A phenylalanine near the start of the target's chain offers its aromatic ring to a largely helical site, where nonpolar side chains lie among charged ones. The target is the putative type II restriction enzyme MjaVIP from Methanocaldococcus jannaschii, possibly a single domain of it.

Target sequence: MLHFGGFIMEINHISKILEKEREEYIRNKVEEYLKQGFSKDDAVNKANQSWRTYIGHRIQDVIYNLLKKFLKDSGLKVTTDKALNNRNLPEELDKVKRLIAINYGEYLFLPDADVIVYKVENNDIKIIAIISVKNSFRERRFETTYWKLKLKESPVTSHIKVFLATPDKDNEISYKCPNGKPKKMRIILEYELDGIYFLKEDFEETEKAKHFGKIVEDIIEISKKL

Starting minibinder, 83 residues in three helices: SEEEEKILELLWKALFLLWEARYLAEKGDYEEAIKKLEEAVKLLEEALKIAKELGNEELIKLVEDLLKRVKELIEEIKKKLEE

Backbone model:
Amino acid sequence: MLHFGGFIMEINHISKILEKEREEYIRNKVEEYLKQGFSKDDAVNKANQSWRTYIGHRIQDVIYNLLKKFLKDSGLKVTTDKALNNRNLPEELDKVKRLIAINYGEYLFLPDADVIVYKVENNDIKIIAIISVKNSFRERRFETTYWKLKLKESPVTSHIKVFLATPDKDNEISYKCPNGKPKKMRIILEYELDGIYFLKEDFEETEKAKHFGKIVEDIIEISKKL
Amino acid sequence: SEEEEKILELLWKALFLLWEARYLAEKGDYEEAIKKLEEAVKLLEEALKIAKELGNEELIKLVEDLLKRVKELIEEIKKKLEE
Repeated sequence: MLHFGGFIMEINHISKILEKEREEYIRNKVEEYLKQGFSKDDAVNKANQSWRTYIGHRIQDVIYNLLKKFLKDSGLKVTTDKALNNRNLPEELDKVKRLIAINYGEYLFLPDADVIVYKVENNDIKIIAIISVKNSFRERRFETTYWKLKLKESPVTSHIKVFLATPDKDNEISYKCPNGKPKKMRIILEYELDGIYFLKEDFEETEKAKHFGKIVEDIIEISKKL
Repeated sequence: SEEEEKILELLWKALFLLWEARYLAEKGDYEEAIKKLEEAVKLLEEALKIAKELGNEELIKLVEDLLKRVKELIEEIKKKLEE
């Protein structure tokens, strides 16, 4: 297996690219809000909130497109929570939605899964994995682990792998504590989830914590066992 | 600015190609990995041209560093292919 030092440098560049994109985005949004009559302080706060939504969607789109492209030749299909929330679903996606839904008595809810990987065999649909995409962990740190635990409660959904994909912008789970031990959030996420896939190189690789480039091979291997 | 937004878009596209190339190289598909990296070089050269026209030294350095690393990666994979 070939390991390239150049990919370490690419990931360091992703952090710099993200910061430059943030600077440009914030500047443009502040100008927009000032033209709408907001104070400078309000414009800055609104721009920061808008940025968090924007970057989350942008990273999700990158991950979706990578998976869709690379899994196509393996007979695996990819969809998103946005697509499943449409009211007029094609029959295939309606089946996908029902297969991942969590039962809360008279209510059915979708787990917060940004990207869903499934396969179709003889009109049967098998859900392989869901991927939660997080840029940072400032809020809802353990939402992904909650959904993993809920999926494990039913024999119908317990096989579904739950992955976290992240650039870990603020180094909240990739960096260690000053004493050299993993941070508590990293320990819990890695223990509970089926995998953490980093859009950066600066982290300790483990059986469950890998560079995002490994996710395609892992999903394909899982699909062969189903 | 519009030009800075274009540079960032090109940088994201180049990073996407680098992730594709990493995947391909790990599977041993070295020739296809090189093709993806060469596409990334073209995008980075376009981004560098725009960054130089702007005179934005921070963006110029960012693009030059990435371009240098992508070209080095191409040569590393070519050596593996010749072995």

Every structure here, and every rise or fall in binding, is computed, and none has been checked by measurement.

Trial 1 makes the swap E5->R in the binder's first helix, where the glutamate hydrogen-bonds to target N28 and lies near the like charge of target E24. What change in affinity do you expect?

Prediction: None to speak of. The arginine forms a salt bridge with target E24, but an exposed ion pair may gain little over being surrounded by water. The swap is dropped.

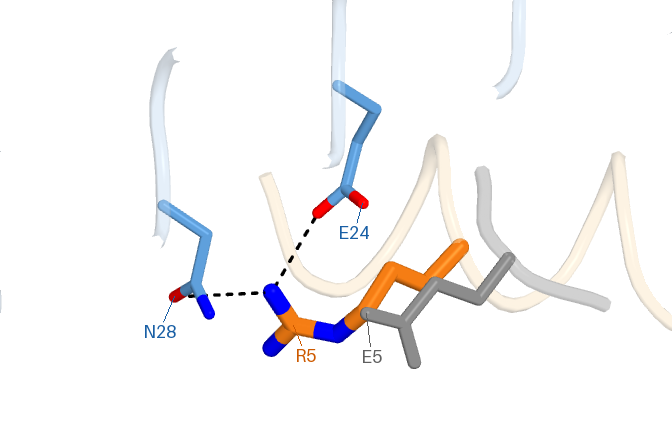
E5->R is shown with the old side chain gray, the new one orange, and target E24 and N28 blue. Dashes in these pictures mark polar contacts in a single prediction; the text follows the consensus of the predictions, so the two can differ.

Trial 2 is K80->L in the third helix, where the lysine rests against target L2. Would this compromise the binder's hold?

Prediction: Unlikely; the hold probably stays the same. Leucine meets that same residue, perhaps supplying no more than lysine's hydrocarbon stem does. Lysine stays.

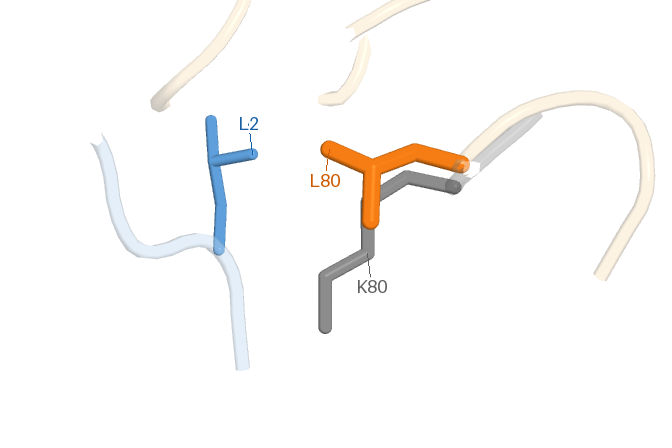
K80->L is shown beside target L2.

Trial 3, E72->Y, changes a third-helix residue with no lasting target contact. Is binding more or less avid?

Prediction: Apparently neither. Tyrosine also finds no regular partner, which probably explains the flat result, and it is set aside.

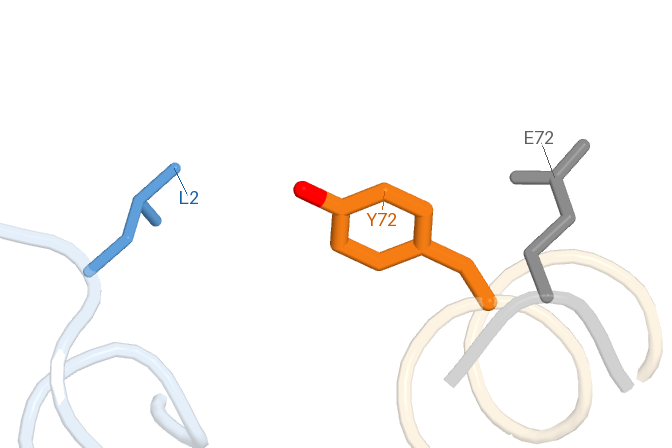
E72->Y is shown with target L2.

Trial 4 is L8->Y in the first helix, where the leucine lies against target K20 and E21. Is this variant worse than the best design so far?

Prediction: No, it is far better, and Y8 is carried forward. Tyrosine touches the same residues, while binder E9 gains a salt bridge to target R58. A broad ring may cover the stems of charged side chains more fully, with its hydroxyl comfortable near their tips.

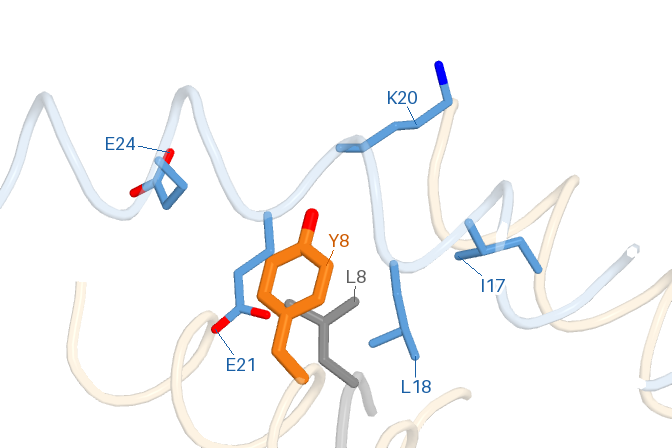
L8->Y is shown among target I17, L18, K20, E21 and E24.

Trial 5 is S1->H/Y8->K. The terminal serine's backbone hydrogen-bonds to target E24, and the tyrosine covers target K20 and E21. Does the pair raise binding?

Prediction: It doesn't; it lowers it sharply, so neither swap stays. Histidine makes no stable contact, and lysine forms a salt bridge with target E21 but leaves K20. Losing the ring is a plausible cause, though the two swaps are not separated.

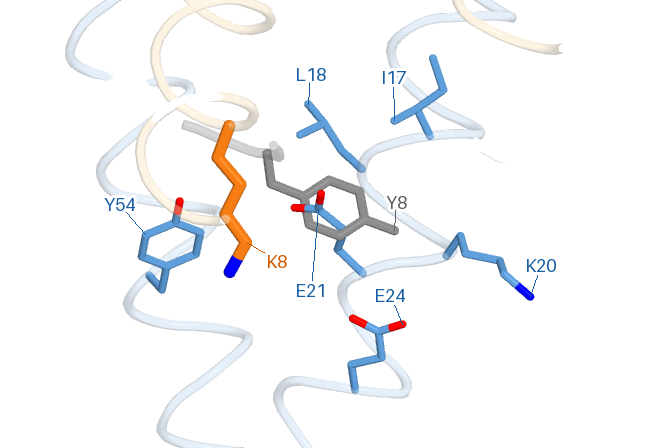
Y8->K is shown with target I17, L18, K20, E21, E24 and Y54.

Trial 6 is W19->F. This first-helix tryptophan nestles among target I11, L66, H211, F212 and G213. How should affinity change?

Prediction: It decreases, and tryptophan is retained. Phenylalanine keeps target I11 and L66 and reaches L199, but loses H211 through G213. The smaller ring probably cannot span this patch.

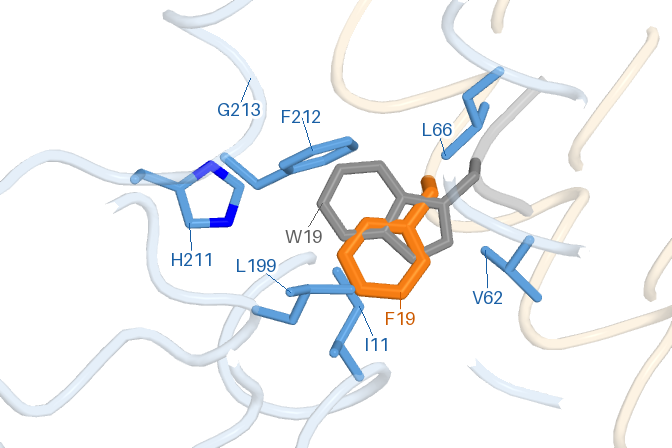
W19->F is shown with target I11, V62, L66, L199, H211, F212 and G213.

Trial 7 is K13->E/W19->F/Y23->F, all in the first helix. The lysine has no regular target partner, and the tryptophan occupies the patch just described. The tyrosine touches target L66, F70, G213 and V216 and hydrogen-bonds to the backbone of target F212. Would the hold suffer?

Prediction: Yes, probably severely, and the set is discarded. The binder adopts a different pose, with E13 paired to target K184, F19 on target I187 and Y191, and F23 on target Y191. Losing tryptophan may loosen the original fit while the new charge favors another, but no single swap can take the blame.

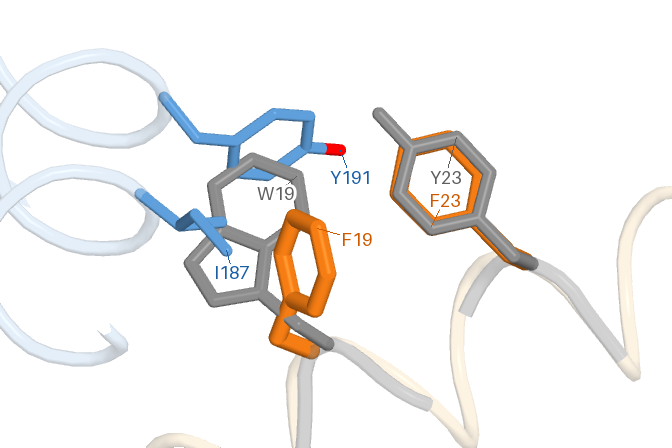
W19->F/Y23->F is shown near target I187 and Y191, with the old binder laid onto the new pose.

Trial 8 takes Y23->F alone, removing the hydroxyl that bonds to the backbone of target F212. Does the binder bind more or less avidly?

Prediction: More avidly, it seems, so F23 joins Y8. The ring keeps target L66, F70, G213 and V216 and now lies against F212 too. Burying a hydroxyl means stripping away its water, and in this oily setting the hydrogen bond may not repay that cost.

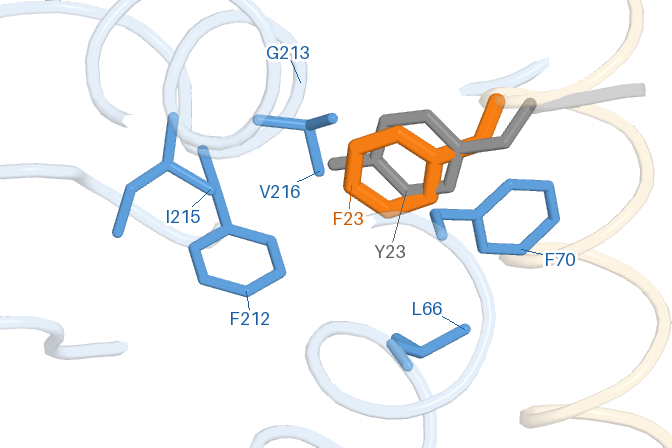
Y23->F is shown among target L66, F70, F212, G213, I215 and V216.

Trial 9 is R22->L/I50->K/E72->K. The first-helix arginine leans on target F4 and F7, while the other two, in the second and third helices, lack lasting target contacts. Is this variant a worse binder?

Prediction: No, it is about equivalent, and it is not kept. The pose shifts, placing leucine against target G5, I8 and G213, and neither lysine engages. Binder L11 and L15 lose hydrophobic contacts, which may offset new hydrogen bonds from binder S1 and Y8.

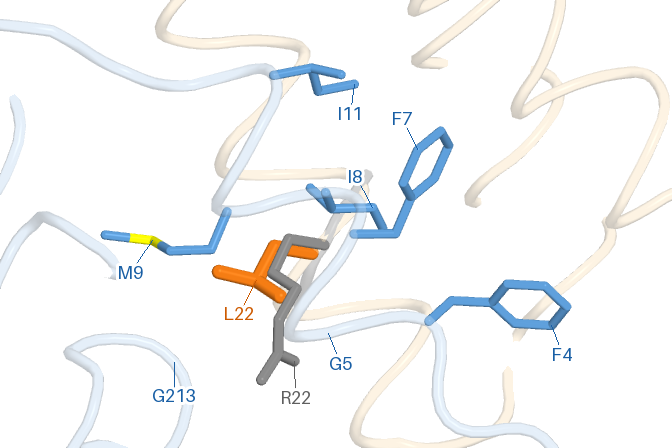
R22->L is shown with target F4, G5, F7, I8, M9, I11 and G213.

Trial 10 is L15->F/R22->L/L43->E. Binder L15, in the first helix, touches target I14 and L18, and R22 rests on target F4 and F7. Binder L43, in the second helix, has no regular target partner. Does this raise binding?

Prediction: It doesn't; binding is flat, and the swaps are dropped. F15 adds target I17, L22 adds target I11, and E43 stays unengaged. Binder L11 loses target I14 and binder Y8 loses target K20, so gains and losses may cancel.

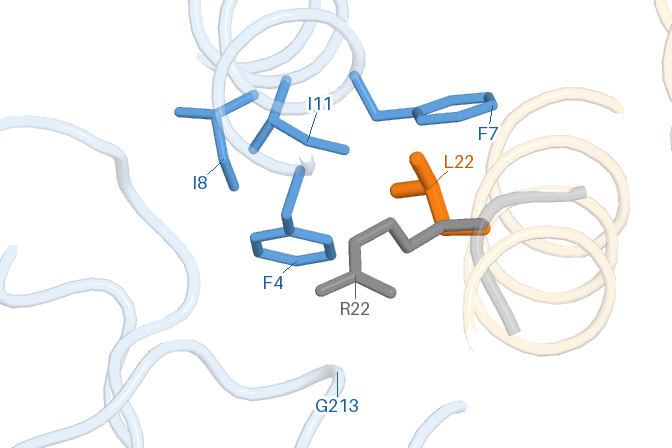
R22->L is shown with target F4, F7, I8, I11 and G213.

Trial 11 is E5->R/D65->R. The glutamate now only grazes target N28, and the third-helix aspartate makes no persistent contact. What affinity change would you expect?

Prediction: None worth noting, so neither is kept. R5 forms a salt bridge with target E21 and a hydrogen bond with target Y54, while R65 hydrogen-bonds to target H13. Again, these polar links may merely replace interactions with water.

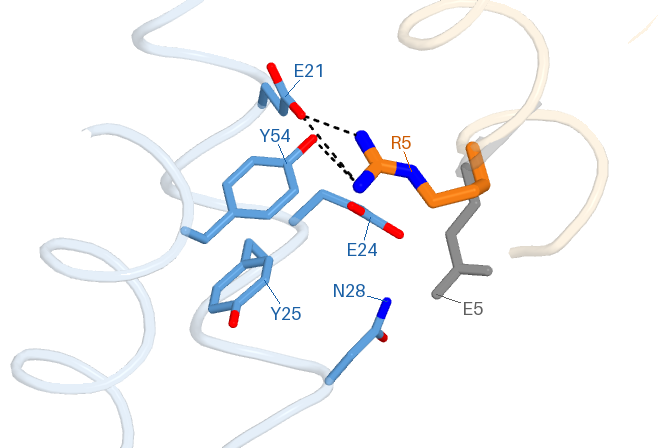
E5->R is shown with target E21, E24, Y25, N28 and Y54.

Trial 12 is L15->F/L43->E/I50->K/D65->R. Of the old residues, only L15 consistently meets the target, at I14 and L18. Would these swaps weaken the hold?

Prediction: Unlikely; it stays about the same, and the set is left behind. F15 adds target V62 and R65 reaches target H13, while E43 and K50 find no partner. Binder L11 loses target I14 and L18, suggesting that packing is redistributed without improving.

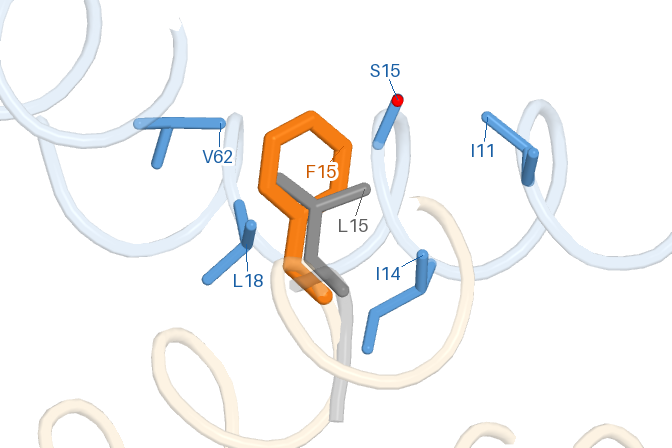
L15->F is shown among target I11, I14, S15, L18 and V62.

Trial 13 is D65->R alone, replacing that unengaged aspartate. Is binding more avid or less?

Prediction: Binding looks unchanged, and aspartate stays. The new arginine settles on target H13 as binder R69 leaves it, so one contact may simply replace another.

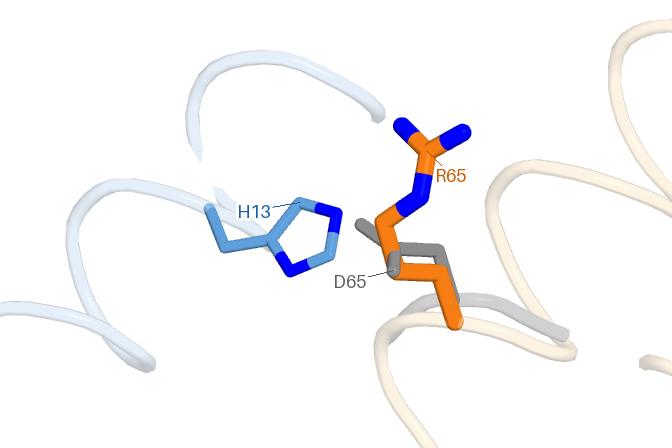
D65->R is shown beside target H13.

Trial 14 is R22->L/L43->E, replacing the arginine on target F4 and F7 and the second-helix leucine that lacks a target partner. Is this worse than the best design so far?

Prediction: No, it is better, and both swaps are kept. L22 holds target F4 and F7 and adds I11, while E43 makes no lasting contact. Leucine plausibly suits this nonpolar patch, but neither swap is tested alone, and each also appears in sets with no gain. Trial 10 differs only by L15->F, which suggests that the larger ring cancels the pair's benefit.

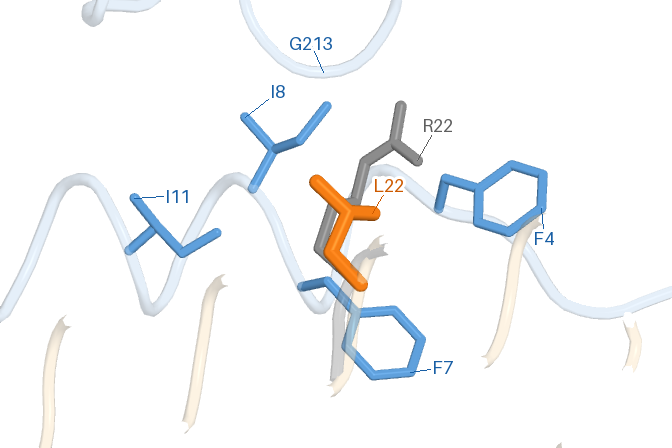
R22->L is shown amid target F4, F7, I8, I11 and G213.

The best design overall carries L8->Y/R22->L/Y23->F/L43->E and is predicted to bind far better than the start, through a confidently modelled interface.

Final sequence: SEEEEKIYELLWKALFLLWEALFLAEKGDYEEAIKKLEEAVKELEEALKIAKELGNEELIKLVEDLLKRVKELIEEIKKKLEE

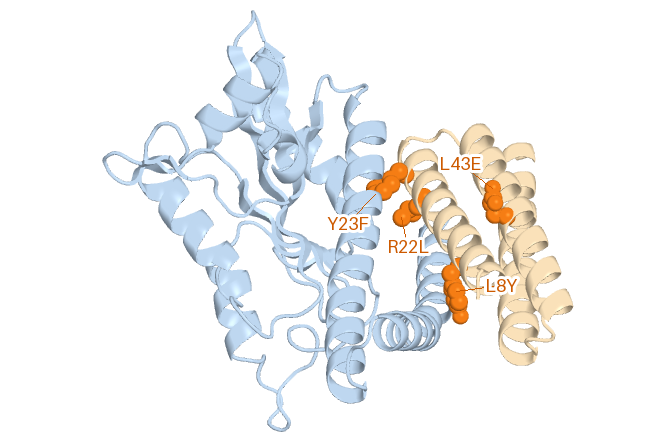
The whole final complex shows the target pale blue, the binder pale orange, and side chains that differ from the start as orange spheres.

So what does this target want? The predictions favor an interface carried by the binder's first helix, with three different aromatics: tyrosine at 8 across target K20 and E21, a large tryptophan at 19 reaching target I11, L66 and F212, and nonpolar phenylalanine at 23 against target F70 and V216. They also favor leucine at 22 beside target F4 and F7, when accompanied by glutamate at 43 and the original leucine at 15. Binder W12, F16 and the third-helix leucines add further packing, though no trial tests them.

The predictions argue against shrinking binder W19, and against trading Y8 for lysine, at least alongside S1->H. Arginines at binder positions 5 and 65 add contacts without adding predicted affinity, so look first at how well a side chain fits its patch.